The target is a DUF1858 domain-containing protein from the Terrabacteria group.

Target sequence: MIEIDADATIYQIVKDYPVIKEIMVELGFKDILKPGLLQSVGRIMSINKGCSMKNIPIIEAQNVFKANGFYLRIQD

Starting antibody Fv, numbered sequentially along each chain: VH: EVQLQQSGAELARPGASVKLSCKASGYTDDFDINQWVKQRPGQGLEWIGAILMEAGEQRYIQNFKGKATLTADKSSSTAYMQLSSLASEDSAVYYCAREETEPLTRLEDYWGQGTSVTVSS VL: DIVMTQSPASLSMAIGEKVTIRCITSTDTGDDLNWYQQKPGEPPKLLISEGKNRFPGVPSRFSSSGYGTDFVFTIENMLSEDVADYYCLQHHGAPYTFGGGTKLEIK

Here is the predicted structure of the unmutated complex.
């Protein structure tokens, strides 16, 4: 299972593992499909903060990642 | 084209705080990220941090956590950096920069003129 | 944080010579490496983005190559106007990090 830091930038994570873009859409981050948003907002935004802003429980995000072969690491 | 206008030079005493501003003007609305960079006299560039102008999410290099606080006012297109507990090593020129990533074909690179901060010993 | 090692720290070159500056990153940065030029009293300006793409208006004598962890910046046929400080920057991960810089002078 591949480990992903929930506080790393979304840009870095998707650049390293392109399939995660589809996982983010499944989780509710449909804006990631908007042209240019990943390369701009995504360079600062994290999964952890993005989930907080969208009122998505971080445990739900962890379960969705786990179902796709990724362990989403959450720091305290 | 976009222009970044930074606030004027600051002279401060040790232990004080200063708040620098960086206002964007121009016709484009595509700015997402405002960055801050430090340069001490005769030294290299140091990346301080960045803020998303709309969302307010921040990133800092470790050395500036607790030293710098980034905020943004989306309605005025102005970014701010507060430097706290000033010491002589904080004497530098501080640049703001905005990276506009046009999704189609062009990269934009905008820098302010720099703000000099002098901390008297 | 991604550590950037830029070399050399200073370089003296004659007009018409080839300038080579290297930037090594501590982790794989893909193509997320930019090169900046800074002249005294001025803000930096972007020369090359994404490892190889010249910013509009930048002369073709400036180029860069590399991917991952090892990047090379080149000026073919140095001119007096190229006297400046040069910096690499990674923006693969936040925080972004600059290389230590290279001071380029005329011999």

Every structure and outcome here is a computed prediction, with no laboratory measurement behind it.

The first design changes VH phenylalanine 31 to valine and VL tyrosine 96 to phenylalanine. We would expect stronger binding than at the start, and both substitutions are kept. Without its hydroxyl, the CDR-L3 ring at VL 96 settles against target Arg43, which it previously only grazed. VH 31, in CDR-H1, makes no lasting contact either way. Polar contacts are gained and lost elsewhere, leaving the cause uncertain.

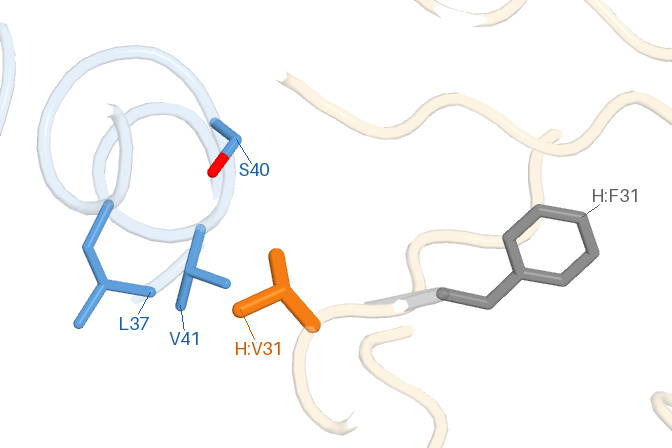
VH phenylalanine 31 to valine near target Leu37, Ser40 and Val41, with the old binder superposed on the new pose (old side chain gray, new orange, target blue). These views use one predicted model apiece and draw its polar contacts as dashes; the discussion ignores those that don't recur across predictions.

Changing VL glutamate 50 to glutamine and VL glycine 93 to asparagine likely loosens predicted binding relative to the best design so far. VL Asn93 adds hydrogen bonds to target Thr9 and Gln12, but neutralizing VL 50, in CDR-L2, removes a salt bridge to target Arg43. The lost charge pair may outweigh the new bonds.

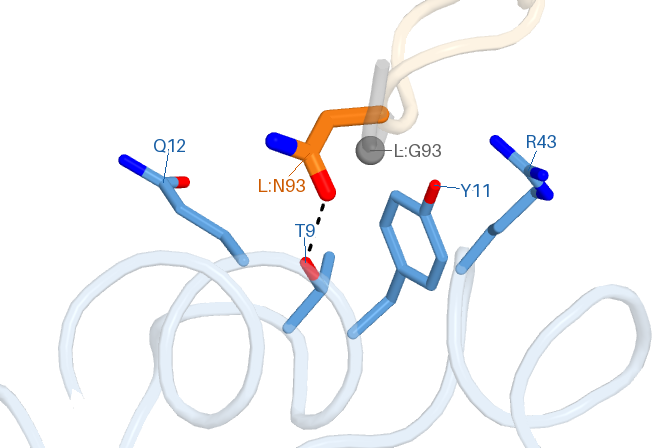
VL glycine 93 to asparagine, with target Thr9, Tyr11, Gln12 and Arg43.

A design with VH leucine 52 to phenylalanine, VH glutamate 57 to arginine, VL glycine 93 to arginine and VL alanine 94 to glycine is predicted to be a much weaker binder. No reliable pose emerges. VH Leu52, in CDR-H2, had rested on target Val41, Ile44 and Met45, where a ring may not fit, and the arginines could be repelled by target Lys49 and Arg43.

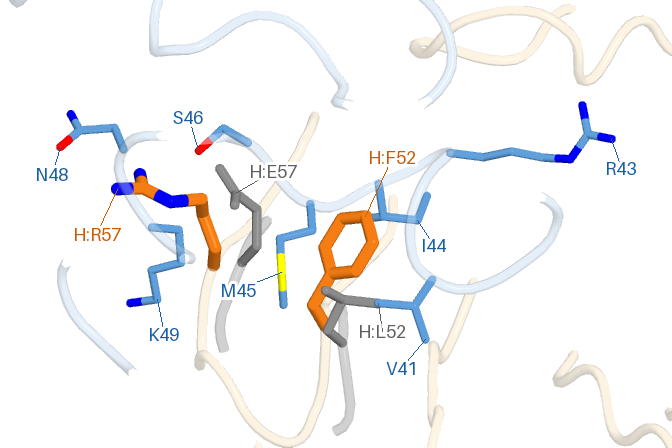
VH glutamate 57 to arginine and leucine 52 to phenylalanine, superposed on the earlier pose near target Val41, Ile44, Met45 and Lys49.

For VH leucine 52 to isoleucine, VH glutamate 57 to valine, VL glycine 30 to tyrosine and VL histidine 91 to aspartate, the prediction is improved binding, and all are carried forward. VH Ile52 keeps leucine's hydrophobic contacts, while VH Val57 gives up hydrogen bonds to target Ser46 but still touches Met45. In CDR-L1, VL Tyr30 newly reaches target Lys15 and hydrogen-bonds to Asp16. VL Asp91 forms a salt bridge to target Arg43 as VL Glu50 loses its own. These additions plausibly help, though none is tested alone.

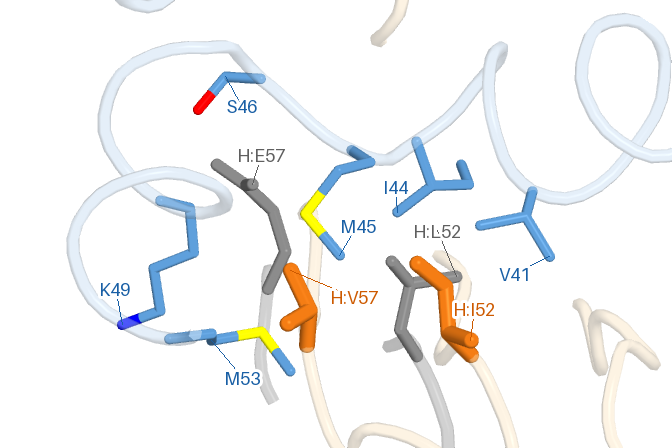
VH glutamate 57 to valine and leucine 52 to isoleucine, with target Val41, Ile44, Met45 and Ser46.

With VH isoleucine 52 to serine, VH valine 57 to aspartate, VH arginine 106 to tyrosine and VL alanine 94 to glutamate, we would expect far weaker binding. The complex cannot be placed with confidence. Polar groups replace the side chains that covered target Val41, Ile44 and Met45, probably a poor match for that hydrophobic patch.

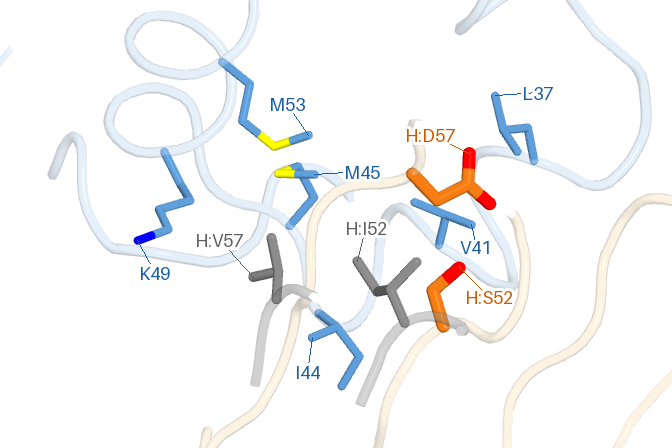
VH isoleucine 52 to serine and valine 57 to aspartate, superposed on the earlier pose near target Val41, Ile44 and Met45.

Changing VH arginine 59 to serine, VH leucine 104 to isoleucine, VH leucine 107 to lysine and VL aspartate 91 to isoleucine gives a likely looser binder in the model. VH Arg59, in CDR-H2, had hydrogen-bonded to the backbone of target Asp7 and Ile44, which serine seems too short to do. VL Ile91 forfeits the salt bridge to target Arg43, although VL Glu50 regains one. The CDR-H3 positions, 104 and 107, make little or no contact.

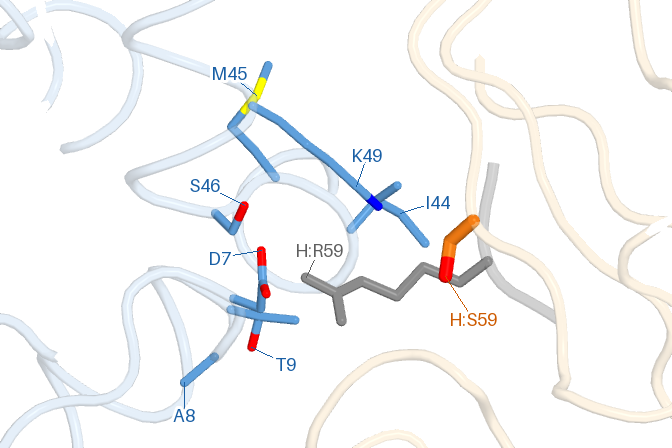
VH arginine 59 to serine, with target Asp7, Thr9, Ile44 and Lys49.

The design with VH valine 31 to asparagine, VH isoleucine 33 to valine, VH threonine 105 to glycine and VL histidine 92 to tyrosine is a stronger predicted binder and becomes the best design so far. VL Tyr92 keeps histidine's contacts with target Gln12 and Lys15 and adds hydrogen bonds to Gln12 and Asp16, a plausible source of the gain. VH Asn31 touches target Val41 as well as Leu37, VH Val33 retains target Val41 and Ile44 but loses Ser40, and VH 105 stays out of contact.

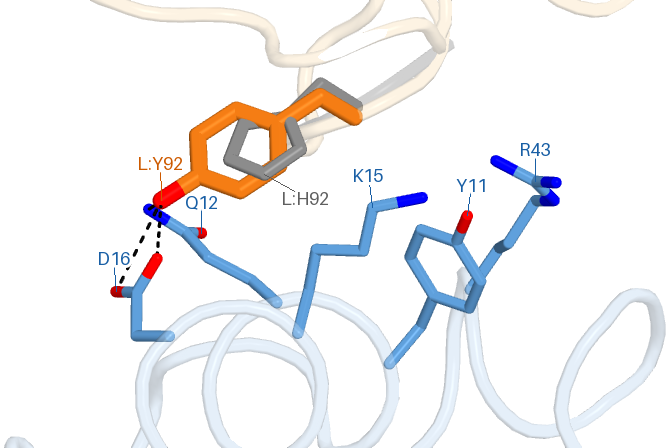
VL histidine 92 to tyrosine, with target Gln12, Lys15 and Asp16.

For VH threonine 101 to valine, VH proline 103 to glutamate, VL aspartate 91 to asparagine and VL tyrosine 92 to leucine, predicted binding is essentially unaltered, and none is adopted. VL Asn91 trades the salt bridge to target Arg43 for a hydrogen bond. VL Leu92 loses tyrosine's hydrogen bonds but lies against target Tyr11, Gln12 and Lys15, suggesting that nonpolar contact can compensate. The CDR-H3 contacts change little.

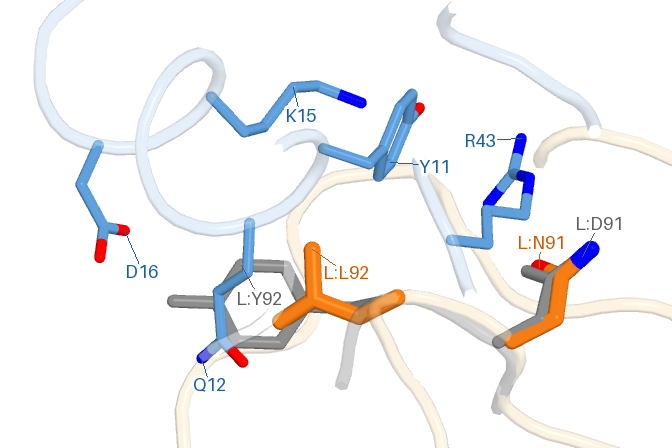
VL tyrosine 92 to leucine and aspartate 91 to asparagine, with target Tyr11, Gln12, Lys15 and Arg43.

With VH glutamine 58 to methionine, VH arginine 59 to tryptophan, VL aspartate 31 to tyrosine and VL tyrosine 92 to histidine, we would expect much weaker binding. VH Trp59 touches target Thr9 without arginine's backbone bonds, VL Tyr31 loses a salt bridge to target Lys15, and VL His92 lacks the bonds to target Gln12 and Asp16. These polar losses probably add up.

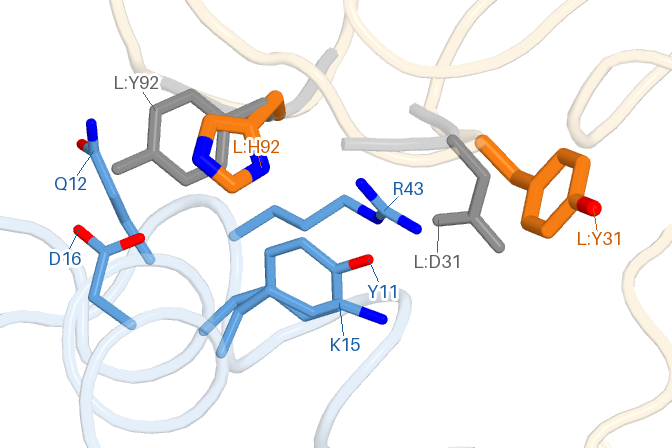
VL tyrosine 92 to histidine and aspartate 31 to tyrosine, with target Gln12, Lys15 and Asp16.

Changing VH isoleucine 52 to glutamate, VH valine 57 to threonine, VH leucine 107 to proline and VL phenylalanine 96 to leucine likely loosens modelled binding. VH Thr57 still meets target Met45, but VH Glu52 retains only Val41, and VL Leu96 loses the ring's contacts with target Arg43 and Ile44. Thinner hydrophobic cover around Ile44 is a reasonable explanation.

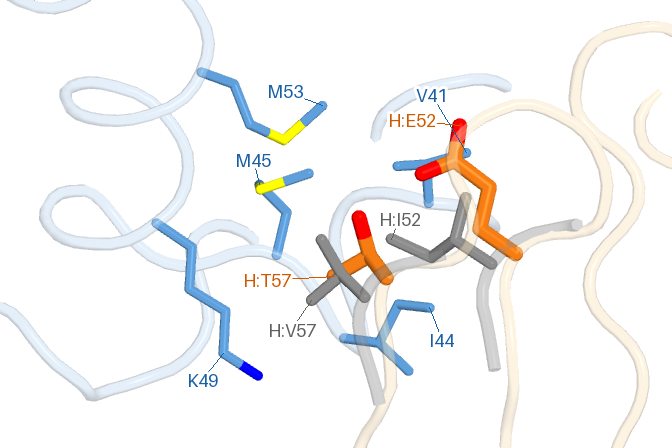
VH isoleucine 52 to glutamate and valine 57 to threonine, with target Val41, Ile44 and Met45.

A design with VH asparagine 31 to glutamine, VH isoleucine 52 to valine, VH arginine 59 to methionine and VL tyrosine 92 to arginine is predicted to be a far weaker binder. VH Gln31 falls out of contact, VH Val52 misses target Met45, and VH Met59 cannot donate arginine's hydrogen bonds. VL Arg92 gains a salt bridge to target Asp16, apparently too little to offset these losses and its own departure from Gln12 and Lys15.

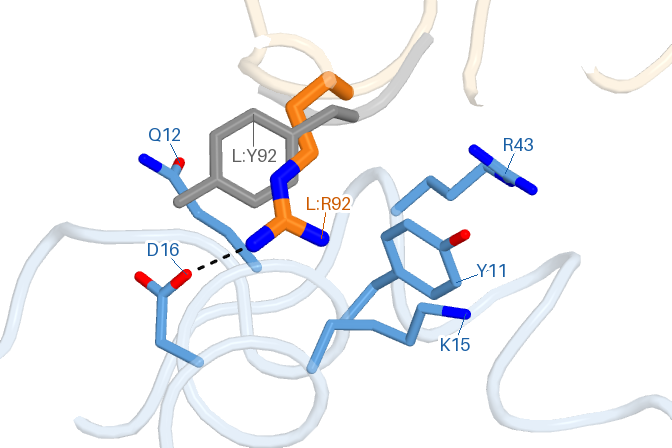
VL tyrosine 92 to arginine, with target Gln12, Lys15 and Asp16.

For VH arginine 59 to alanine, VH threonine 101 to histidine, VL tyrosine 30 to aspartate and VL tyrosine 92 to asparagine, the prediction is severely impaired binding. The backbone bonds from VH 59 disappear again, and VL Asn92 keeps only a bond to target Gln12. VL Asp30 pairs with target Lys15 but sits near the like-charged Asp16, which may cancel the benefit. VH His101 shifts from target Gly36 to Gln39 and Ser40.

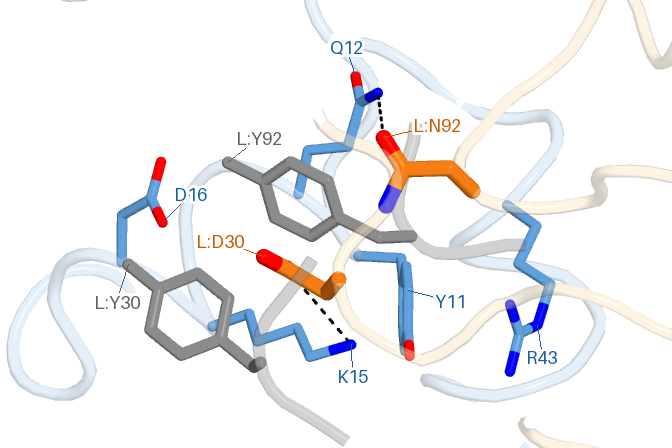
VL tyrosine 92 to asparagine and tyrosine 30 to aspartate, with target Gln12, Lys15 and Asp16.

With VH asparagine 31 to lysine, VH isoleucine 52 to valine, VL tyrosine 30 to phenylalanine and VL aspartate 91 to phenylalanine, we would expect weaker binding. VH Lys31 and Val52 lose target Val41 and Met45, respectively. The VL phenylalanines maintain contact but cannot supply the hydrogen bond to target Asp16 or the salt bridge to Arg43. Salt bridges to target Lys15 also lapse, suggesting that this charged surface needs polar partners.

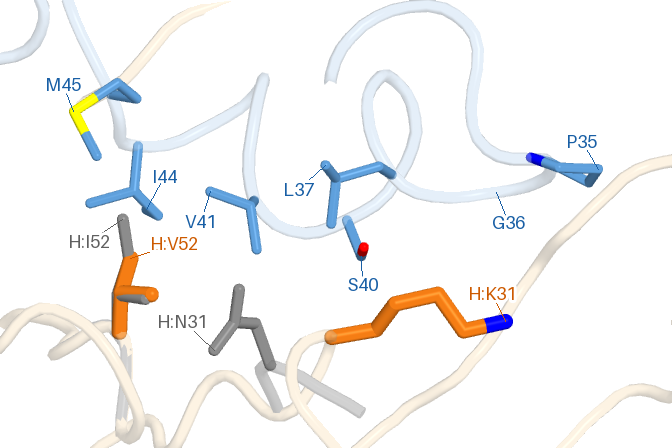
VH asparagine 31 to lysine and isoleucine 52 to valine, with target Gly36, Leu37, Val41, Ile44 and Met45.

Changing VH alanine 55 to asparagine, VL aspartate 91 to asparagine, VL tyrosine 92 to leucine and VL glycine 93 to serine leaves predicted binding on par with the best design so far, which stands. VL Asn91 and Leu92 behave as before, reinforcing the inference that this pair is tolerated. VH Asn55 preserves contact with target Met53, and VL Ser93 adds a hydrogen bond to target Gln12 without evident benefit.

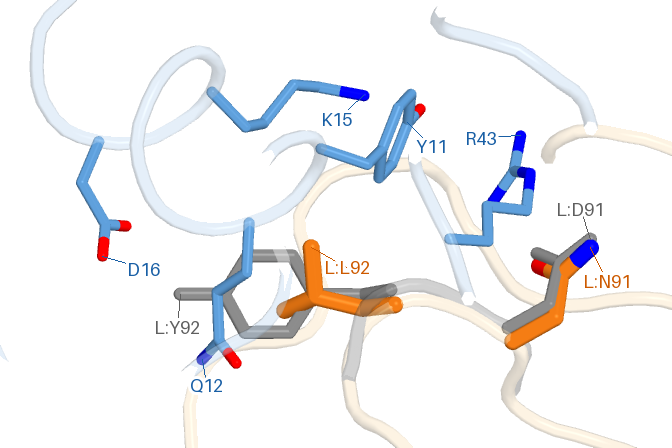
VL tyrosine 92 to leucine and aspartate 91 to asparagine, with target Tyr11, Gln12, Lys15 and Arg43.

The design with VH asparagine 31 to tryptophan, VH threonine 101 to valine, VL tyrosine 30 to valine and VL aspartate 32 to serine is a weaker predicted binder. VH Trp31 additionally reaches target Met53, but VL Val30 loses the bond to target Asp16. VL Ser32 still hydrogen-bonds to target Tyr11 while surrendering salt bridges to Lys15 and Arg43, perhaps the greater cost.

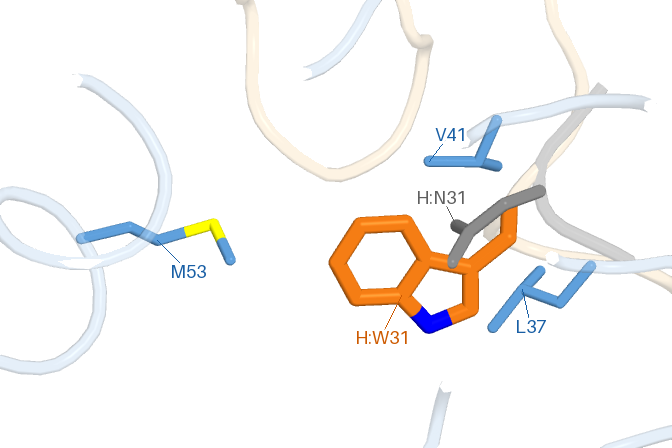
VH asparagine 31 to tryptophan, with target Leu37, Val41 and Met53.

For VH aspartate 30 to tyrosine and VH asparagine 31 to leucine, predicted binding is about unchanged, and neither is kept. Neither new side chain stays in contact, so VH Asn31's contacts with target Leu37 and Val41 appear dispensable, possibly because VH Asp32 now meets Val41.

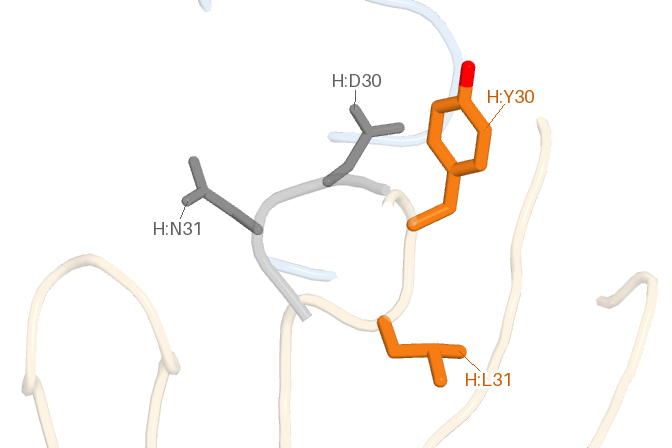
VH asparagine 31 to leucine and aspartate 30 to tyrosine, with the old binder superposed on the new pose and no target residue close enough to draw.

With VH arginine 59 to glutamine, VH proline 103 to aspartate, VL tyrosine 30 to phenylalanine and VL tyrosine 92 to alanine, we would expect much weaker binding. VH Gln59 bonds to the backbone of target Ile44 but no longer Asp7. VL Phe30 loses the bond to target Asp16, and VL Ala92 only brushes the surface. A new bond from VH Asp103 to the backbone of target Gly36 evidently cannot compensate.

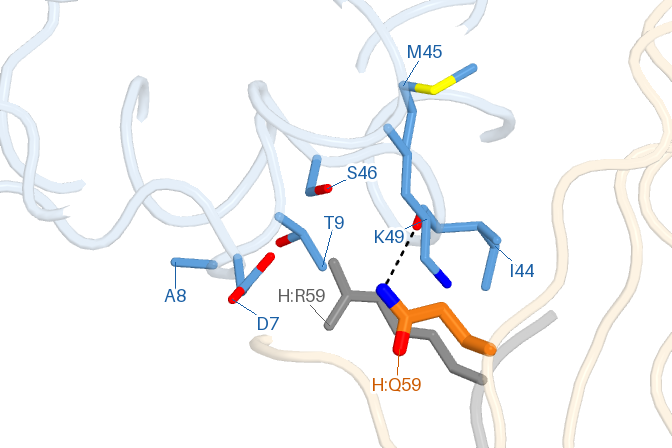
VH arginine 59 to glutamine, with target Asp7, Thr9 and Ile44.

The best design overall is the seventh, which retains the gains of the first and fourth. It has a confidently modelled interface and is predicted to bind far better than the start.

Final sequence: VH: EVQLQQSGAELARPGASVKLSCKASGYTDDNDVNQWVKQRPGQGLEWIGAIIMEAGVQRYIQNFKGKATLTADKSSSTAYMQLSSLASEDSAVYYCAREETEPLGRLEDYWGQGTSVTVSS VL: DIVMTQSPASLSMAIGEKVTIRCITSTDTYDDLNWYQQKPGEPPKLLISEGKNRFPGVPSRFSSSGYGTDFVFTIENMLSEDVADYYCLQDYGAPFTFGGGTKLEIK

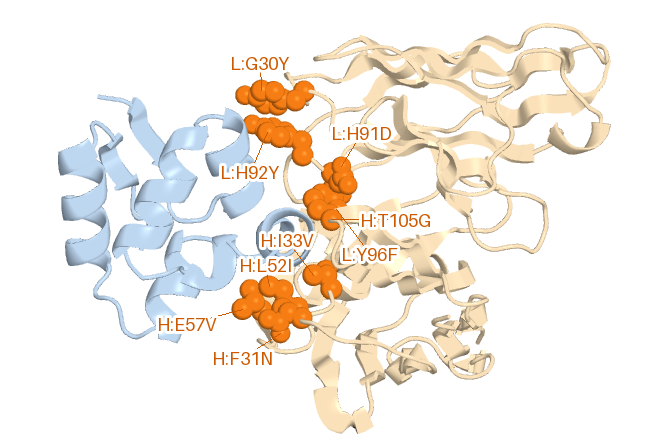
The final complex, with the target pale blue, the binder pale orange and side chains that differ from the start as orange spheres.

Because substitutions came in groups, the preferences at individual positions remain inferences. Over target Val41, Ile44 and Met45, the predictions favor aliphatic side chains, namely isoleucine or leucine at VH 52 supported by valines at VH 33 and 57, with VL Phe96 against Ile44 and Arg43. They also favor arginine at VH 59, bridging the backbone of target Asp7 and Ile44; every design that replaces it fares worse.

At target Lys15 and Arg43, they favor aspartates at VL 31 and 32 and aspartate or asparagine at VL 91. Around target Gln12, Lys15 and Asp16, they favor tyrosines at VL 30 and 92, which combine broad contact with hydrogen bonding, although leucine at VL 92 serves alongside Asn91. They disfavor small, polar or aromatic replacements at VH 52, hydrophobic ones at VL 91, loss of the VL 30 hydroxyl, and any isolated new bond gained at the expense of these central contacts.